# Dressing a Winged Surface: A Minibinder for SarZ

The surface we want to cover is a mixed one: a greasy patch between two helices, a small glycine-containing loop beside it, and a pair of strands whose connecting turn is rich in arginine. It belongs to SarZ, a DNA-binding transcriptional regulator from Peptostreptococcus. Our binder is a 90-residue minibinder that lays two of its helices across that surface.

Every structure and every outcome here is computed, not measured: plausible predictions that no experiment has checked. Whether any of these designs really binds is unknown.

The target sequence is: MKNQDKNLYYAISRTINMIQRDAEKIFSKYDLTRGQFSIMEVLHKNGESSIGNVQETILMTGGNIPVIVNNLIKKGLLVRKQDEADRRRYLLSLTDAGNNLISKVIPEHDALIKEFFSSVGSNEKNTLINIFNDLSAK

The starting design is: DEEEEEDEAEAAEIRREAQRLQAESAARRRSDGALSPQARRELGDELFDLYWRVDDLMERNEDSDDEDFKEALRRLQYDLQNFWNYYFSR

This is the structural model for those sequences.
Amino acid sequence: MKNQDKNLYYAISRTINMIQRDAEKIFSKYDLTRGQFSIMEVLHKNGESSIGNVQETILMTGGNIPVIVNNLIKKGLLVRKQDEADRRRYLLSLTDAGNNLISKVIPEHDALIKEFFSSVGSNEKNTLINIFNDLSAK
Amino acid sequence: DEEEEEDEAEAAEIRREAQRLQAESAARRRSDGALSPQARRELGDELFDLYWRVDDLMERNEDSDDEDFKEALRRLQYDLQNFWNYYFSR
């Protein structure tokens, strides 16, 4: 009864840690970090994008994005080119190797998420989504 | 020689550009409370350009005997990372 707010906070924290830990096992199998996966996923879905657009699209904090992008380029998974329309910008895109890799990883990540929440009913999911959206909208 | 002088000039220019961006971003934040999504995208693009230019200088000077310049480049890259983190990791 007492400390329900703390207990809720800890339950959320444990749940996120479990999902992230299992997802990292998938990423590690493909020699990727979570940050690398996140950037590649955005580029796979949205196509060629500036780093500023990637930063605003990604659902996690953007710390170290320049480092992560640079490392992905060095691995041959991304390329960058100067934007001819605005030469202050660089556009990022996946290489053929990057596309091939992320196309394998995304389905495994999606399957993990689906399985993780498989025991939660649809009404419960909708309730949780609404609650968390309201909390994060502040 | 000549390439070293050009690299030092480029590093100095990057520092000046970073300082200007920092002042402009801070002024916008004081005026508007927070950067708009567009301003954040533009800042990200400009900071990445500076970060990449420093990384290129570091690669070109990896084998240089000029330890002071190599240290200056490391500090500049560190300052750019901190600038990025201030606006994008919080």

In the starting model, the binder's helix 2 does much of the work. Its Phe48 lies on the target's Ile51, Pro66, Val69 and Arg80, and its Asp55 forms a salt bridge with the target's Lys74. From helix 3, the binder's Trp84 covers the target's Ile51, Gln55, Gly63, Ile65 and Pro66.

## 1. F48L

Carrying F48L, the binder is predicted to bind far worse than the best design so far, which here is the start. Phe48 sits mid-helix 2, against the target's Ile51, Pro66, Val69 and Arg80. With leucine the model finds no placement it trusts, so there are no new contacts to read. Leucine is also greasy, but smaller and not aromatic; perhaps this version of the interface needs the bulk. The start stays.

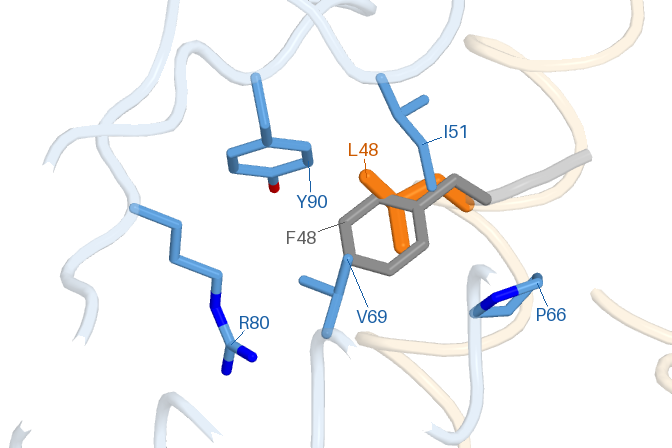
F48L, with the old side chain gray, the new one orange, and the target's Ile51, Pro66, Val69, Arg80 and Tyr90 blue. The close-ups each come from a single predicted structure, whose polar contacts are dashed; only those that persist from model to model count as bonds in the text.

## 2. G44N

Looking at G44N, the predicted binding verdict is unfavorable. Gly44 is on helix 2, just grazing the target's Ile51. Again the mutant has no trustworthy placement, so the contacts can't explain the loss. One guess is that a larger, polar side chain sits poorly beside a greasy isoleucine. The start still stands.

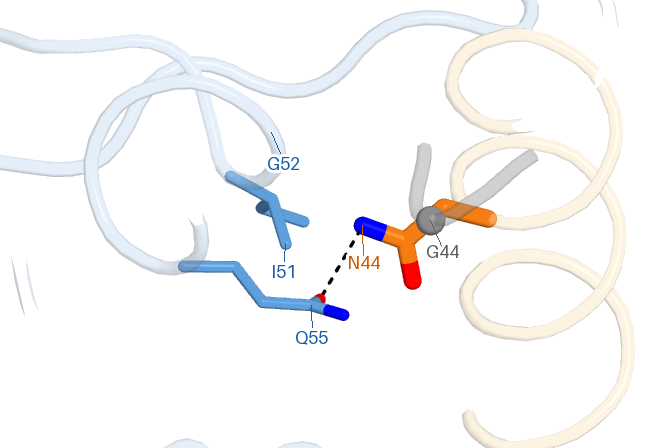
G44N near the target's Ile51, Gly52 and Gln55.

## 3. R41I and D49F

R41I and D49F together are likely an improvement, by the model's reckoning. Both are on helix 2. Arg41 touches the target's Gly52, Asn53 and Glu56 and hydrogen-bonds to Asn53; Ile41 keeps the touching and drops the hydrogen bond. Asp49 meets only the target's Tyr90, while Phe49 reaches Arg88 as well. An aromatic ring may simply offer more surface here, but the pair can't be separated. One oddity is that the binder's Arg20 now sits near the target's Arg88, like charge by like. This mutant becomes the best design so far.

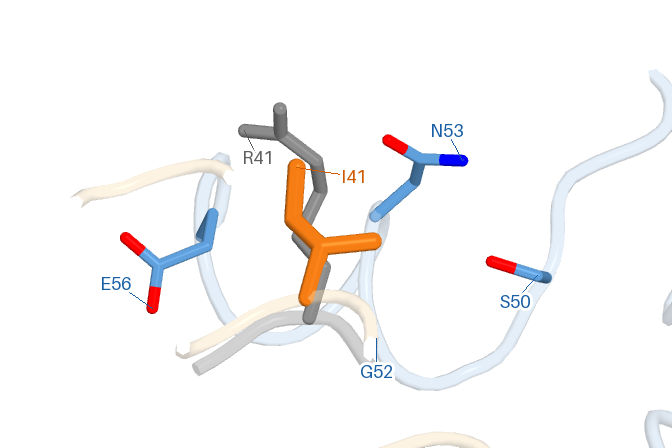
R41I beside the target's Ser50, Gly52, Asn53 and Glu56.

## 4. W52Y and E59F

If I had to sum up W52Y and E59F in a word, it'd be neutral, as predicted. On helix 2, Trp52 now covers the target's Asn70, Ile73, Arg80 and Tyr90. Tyr52 keeps only Arg80 and Tyr90, adding a hydrogen bond to Arg80. Further along the helix, Glu59 loses its salt bridge with the target's Lys74, since phenylalanine has no charge, and finds no steady contact. The new hydrogen bond may offset some of what goes. We don't carry this mutant forward.

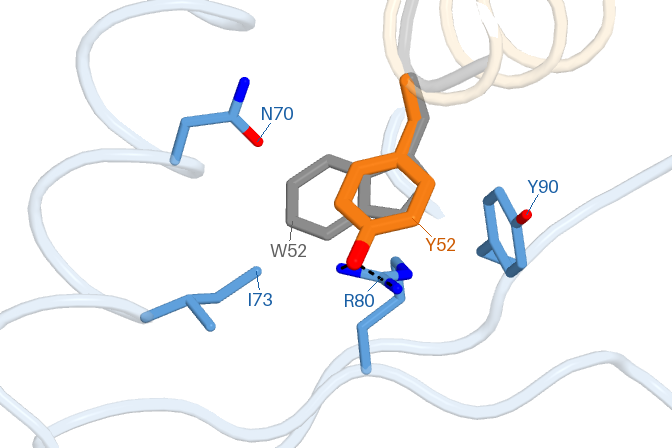
W52Y with the target's Asn70, Ile73, Arg80 and Tyr90.

## 5. W52L and S89N

The W52L and S89N mutant shows much improved predicted binding to the target. Leu52 gives up the target's Ile73 but still covers Asn70, Arg80 and Tyr90. Residue 89, in the loop after helix 3, only grazes the target before and after. Elsewhere, the binder's Tyr51 gains Val67 and Asn70, and Asp55 bridges Lys74, while Gln81 and Trp84 lose hydrogen bonds to the loop's backbone. Perhaps the smaller leucine lets its neighbors settle closer, though neither change is tested alone. This is the new best design so far.

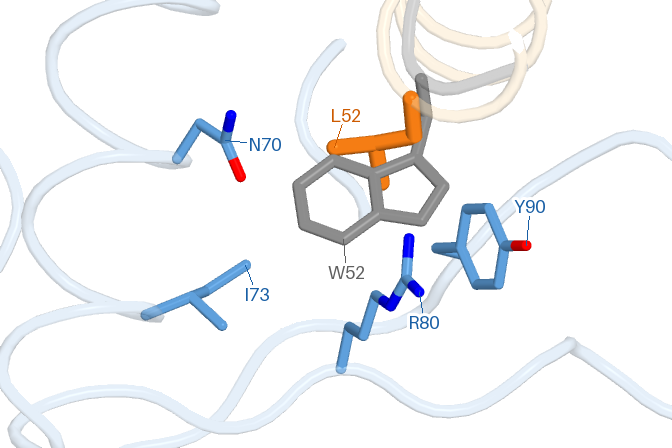
W52L with the target's Asn70, Ile73, Arg80 and Tyr90.

## 6. E59D

For predicted binding to the target, E59D is inconsequential. Glu59, on helix 2, bridges the target's Lys74. Aspartate has the same charge on a shorter side chain, and it barely reaches. Losing that bridge seems to cost little, possibly because the binder's Asp55 also pairs with Lys74. The best design so far is unchanged.

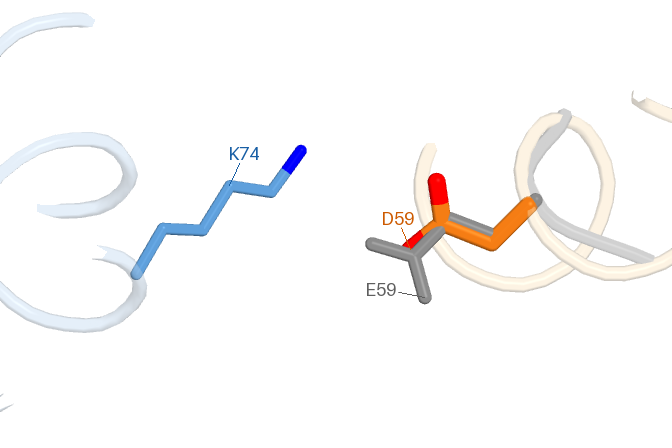
E59D near the target's Lys74.

## 7. R40K and D55N

Carrying R40K and D55N, the binder is predicted to bind far worse than the best design so far. Both positions are on helix 2. Lys40 keeps Arg40's salt bridge with the target's Glu56. Asn55, though, loses Asp55's hydrogen bond to Asn70 and its salt bridge with Lys74; having no charge, it can't replace that bridge. This makes D55N the likelier culprit, but the two arrive together. The mutant is dropped.

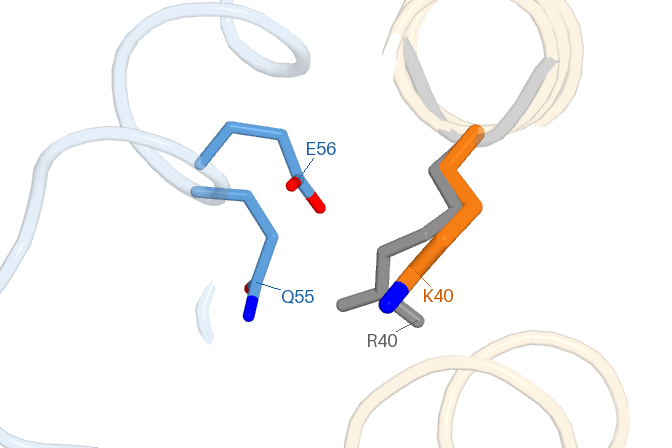
R40K beside the target's Gln55 and Glu56.

## 8. I41R

Looking at I41R, the predicted binding verdict is neutral. This puts arginine back at 41 on helix 2. It still touches the target's Gly52, Asn53 and Glu56, and now bridges Glu56. Meanwhile the binder's Arg40 loses its own bridge to that same glutamate. One positive charge seems to stand in for another, with no net gain. Isoleucine stays.

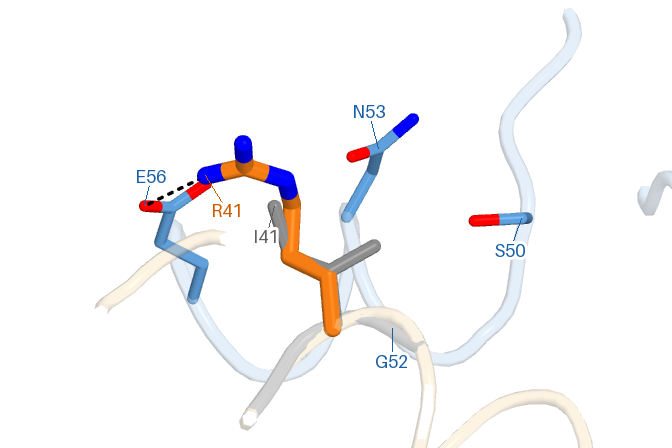
I41R beside the target's Ser50, Gly52, Asn53 and Glu56.

## 9. Q81Y and N85F

Q81Y and N85F together are likely a large setback. Both sit on helix 3, facing the loop. Gln81 makes a hydrogen bond from its own backbone to the target's Asn64 and lies on Asn64 and Val67; Tyr81 keeps only the touch on Asn64. Asn85 hydrogen-bonds to Asn64, but Phe85 has no steady contact. Phenylalanine's side chain can't hydrogen-bond, which may hurt next to a polar asparagine. We can't divide the blame, and the best design so far remains.

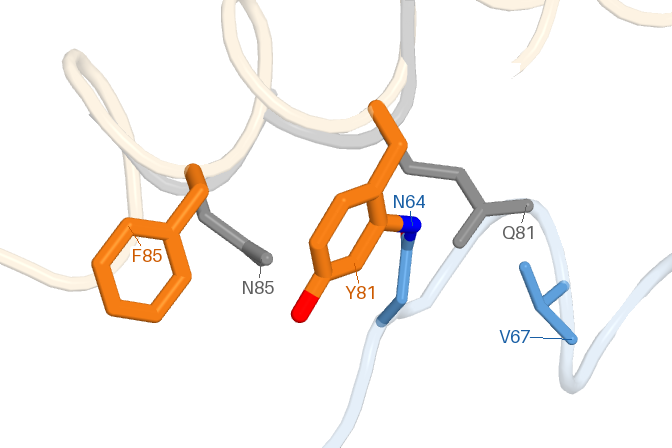
Q81Y and N85F with the target's Asn64 and Val67.

## 10. D55E

If I had to sum up D55E in a word, it'd be worse, as predicted. Here position 55 changes alone. Glu55 keeps both the hydrogen bond to the target's Asn70 and the salt bridge with Lys74, so its own contacts don't explain the loss. The neighbors do change: the binder's Asp45 and Asp56 lose salt bridges with Arg89 and Arg80, and Leu52 leaves Asn70. Glutamate's extra length may disturb that arrangement. Aspartate stays.

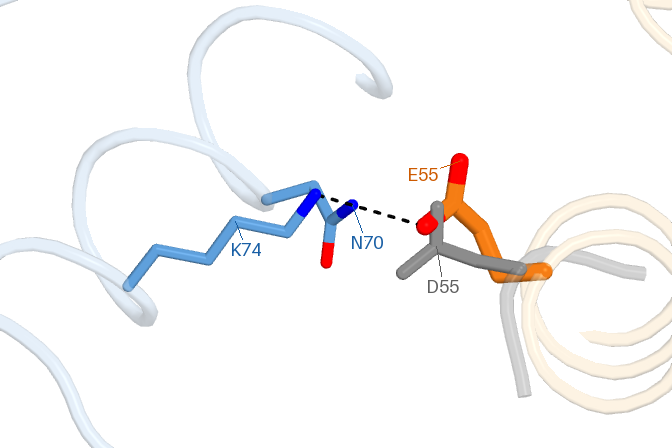
D55E with the target's Asn70 and Lys74.

## 11. D45F

The D45F mutant shows unchanged predicted binding to the target. Asp45, on helix 2, hydrogen-bonds to the target's Ser50 and to the backbone of Ile51 and Gly52, and bridges Arg89. Phe45 gives all of that up and lies on Ser50, Arg89 and Leu91 instead. The binder's Glu42 picks up a bridge to Arg89. Greasy contact plausibly makes up for lost polar contact. The mutant isn't carried forward.

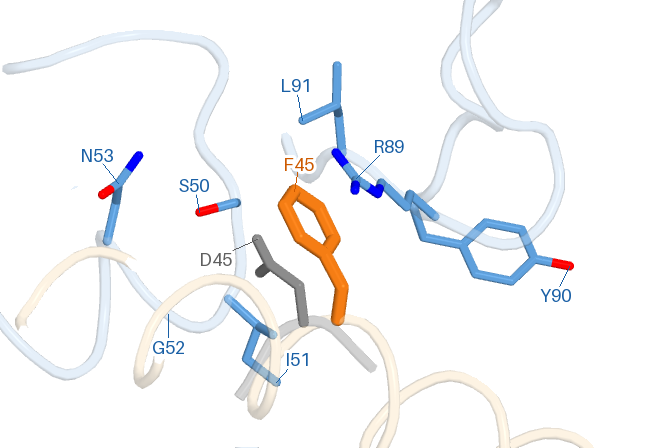
D45F with the target's Ser50, Ile51, Gly52, Asn53, Arg89, Tyr90 and Leu91.

## 12. R40H and D55Y

For predicted binding to the target, R40H and D55Y are very harmful. His40 barely reaches the target's Glu56, so Arg40's bridge is gone. Tyr55 rests on Asn70 but loses the hydrogen bond there and the salt bridge with Lys74. An uncharged ring can't answer a lysine's charge, though the loss at 40 may contribute too. The best design so far holds.

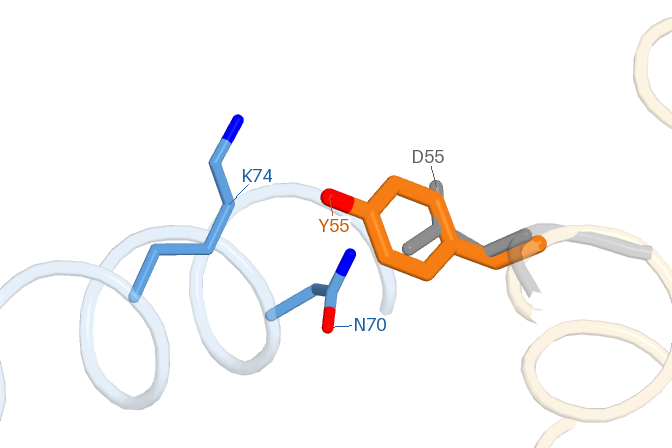
D55Y with the target's Asn70 and Lys74.

## 13. F48L

Carrying F48L, the binder is predicted to bind better than the best design so far. It is the change from the first mutant, in a new setting: positions 41, 49, 52 and 89 now differ. Leu48 keeps the target's Ile51, Pro66, Val69 and Leu92, losing only Tyr90, and the binder's Phe49 gains Gln82 and Arg89. Leucine's smaller size may suit these altered neighbors, though which of them matters isn't isolated. This mutant is carried forward.

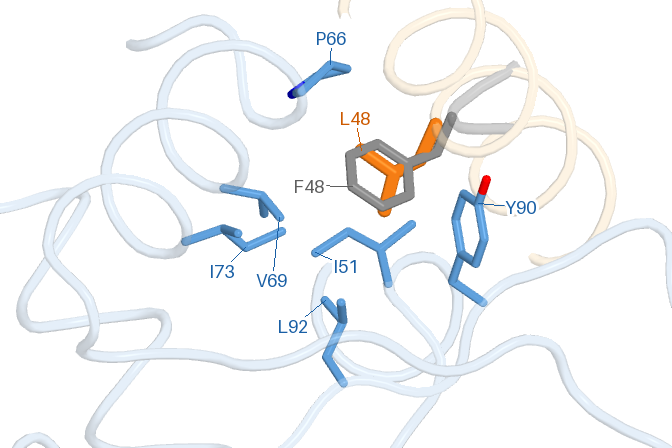
F48L with the target's Ile51, Pro66, Val69, Ile73, Tyr90 and Leu92.

## 14. D45A and F88P

Looking at D45A and F88P, the predicted binding verdict is strongly unfavorable. Ala45 loses Asp45's hydrogen bonds and its bridge to the target's Arg89, keeping only a touch on that arginine. On helix 3, Pro88 barely meets Gln55, which Phe88 covers. Alanine is small and uncharged, so unlike phenylalanine at 45 it may offer too little in return. The shares of the two changes stay unknown, and the mutant is dropped.

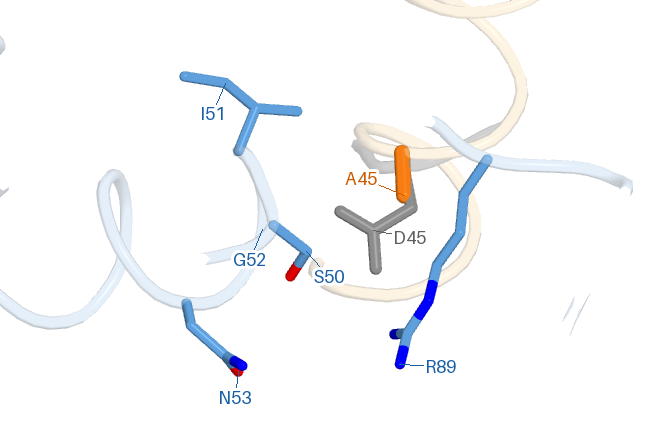
D45A with the target's Ser50, Ile51, Gly52, Asn53 and Arg89.

## 15. F49R and D55H

F49R and D55H together are likely a setback. Phe49 covers the target's Gln82, Arg88, Arg89 and Tyr90. Arg49 loses Gln82 but gains a hydrogen bond to the backbone of Arg87. His55 keeps the hydrogen bond to Asn70 and loses the bridge to Lys74, plausibly because histidine lacks aspartate's negative charge. Again the pair can't be split, and the best design so far stays.

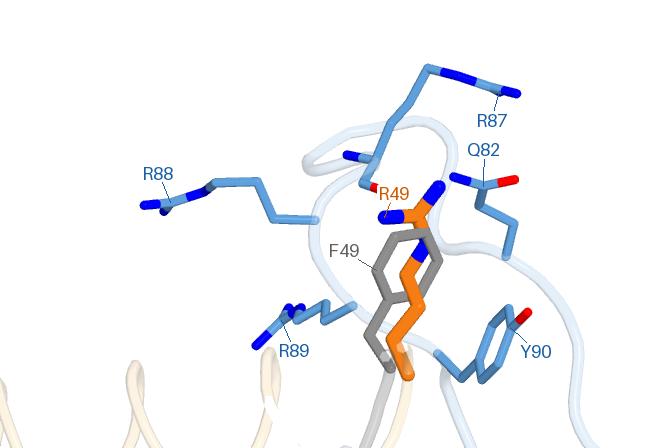
F49R with the target's Gln82, Arg87, Arg88, Arg89 and Tyr90.

## 16. F49E and D56N

If I had to sum up F49E and D56N in a word, it'd be worse, and by a wide margin, as predicted. Glutamate might look attractive near arginines, yet Glu49 touches only the target's Tyr90. Asn56 loses Asp56's salt bridge with Arg80. A small, charged side chain may not replace the broad greasy ring at 49, but D56N could share the blame. The best design so far is kept.

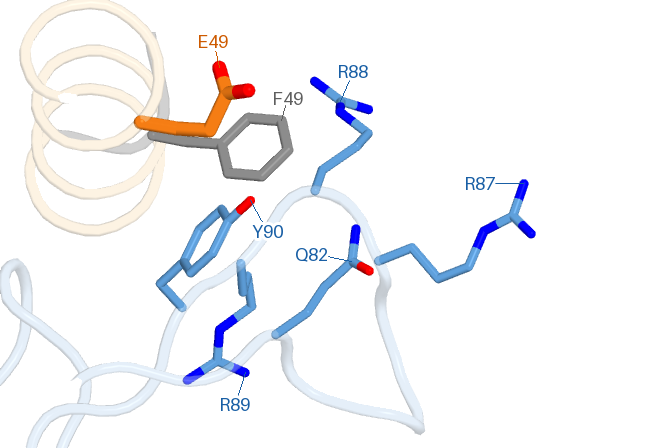
F49E with the target's Gln82, Arg87, Arg88, Arg89 and Tyr90.

## What this target wants

The overall best is the thirteenth mutant, predicted to bind far better than the start. It carries R41I, F48L, D49F, W52L and S89N.

The final design is: DEEEEEDEAEAAEIRREAQRLQAESAARRRSDGALSPQARIELGDELLFLYLRVDDLMERNEDSDDEDFKEALRRLQYDLQNFWNYYFNR

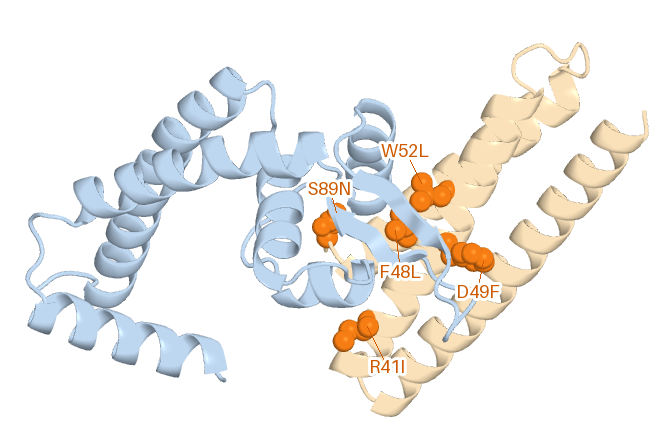
The whole final complex, target pale blue and binder pale orange, with the side chains that differ from the start as orange spheres.

The predictions favor a greasy center on helix 2. Leucine at 48 suits the target's Ile51, Pro66, Val69 and Leu92, but only once its surroundings have changed. Phenylalanine at 49 spreads over Gln82, Arg88, Arg89 and Tyr90; both charged replacements fare worse, each with a partner change. Leucine at 52 arrives in a large gain shared with S89N.

Around that center, they favor well-placed negative charge. Aspartate at 55 is the clearest case: all four replacements lose, and even glutamate, tested alone, is worse. Aspartate at 56, facing Arg80, looks worth keeping, on less certain evidence. On helix 3, Gln81 and Asn85 are best left to meet Asn64.

Other positions are more forgiving. Isoleucine and arginine are about equal at 41, aspartate and phenylalanine at 45, and glutamate and aspartate at 59. What the predictions advise against is asparagine at 44, anything but aspartate at 55, and judging a change without its background: F48L loses in one setting and wins in another.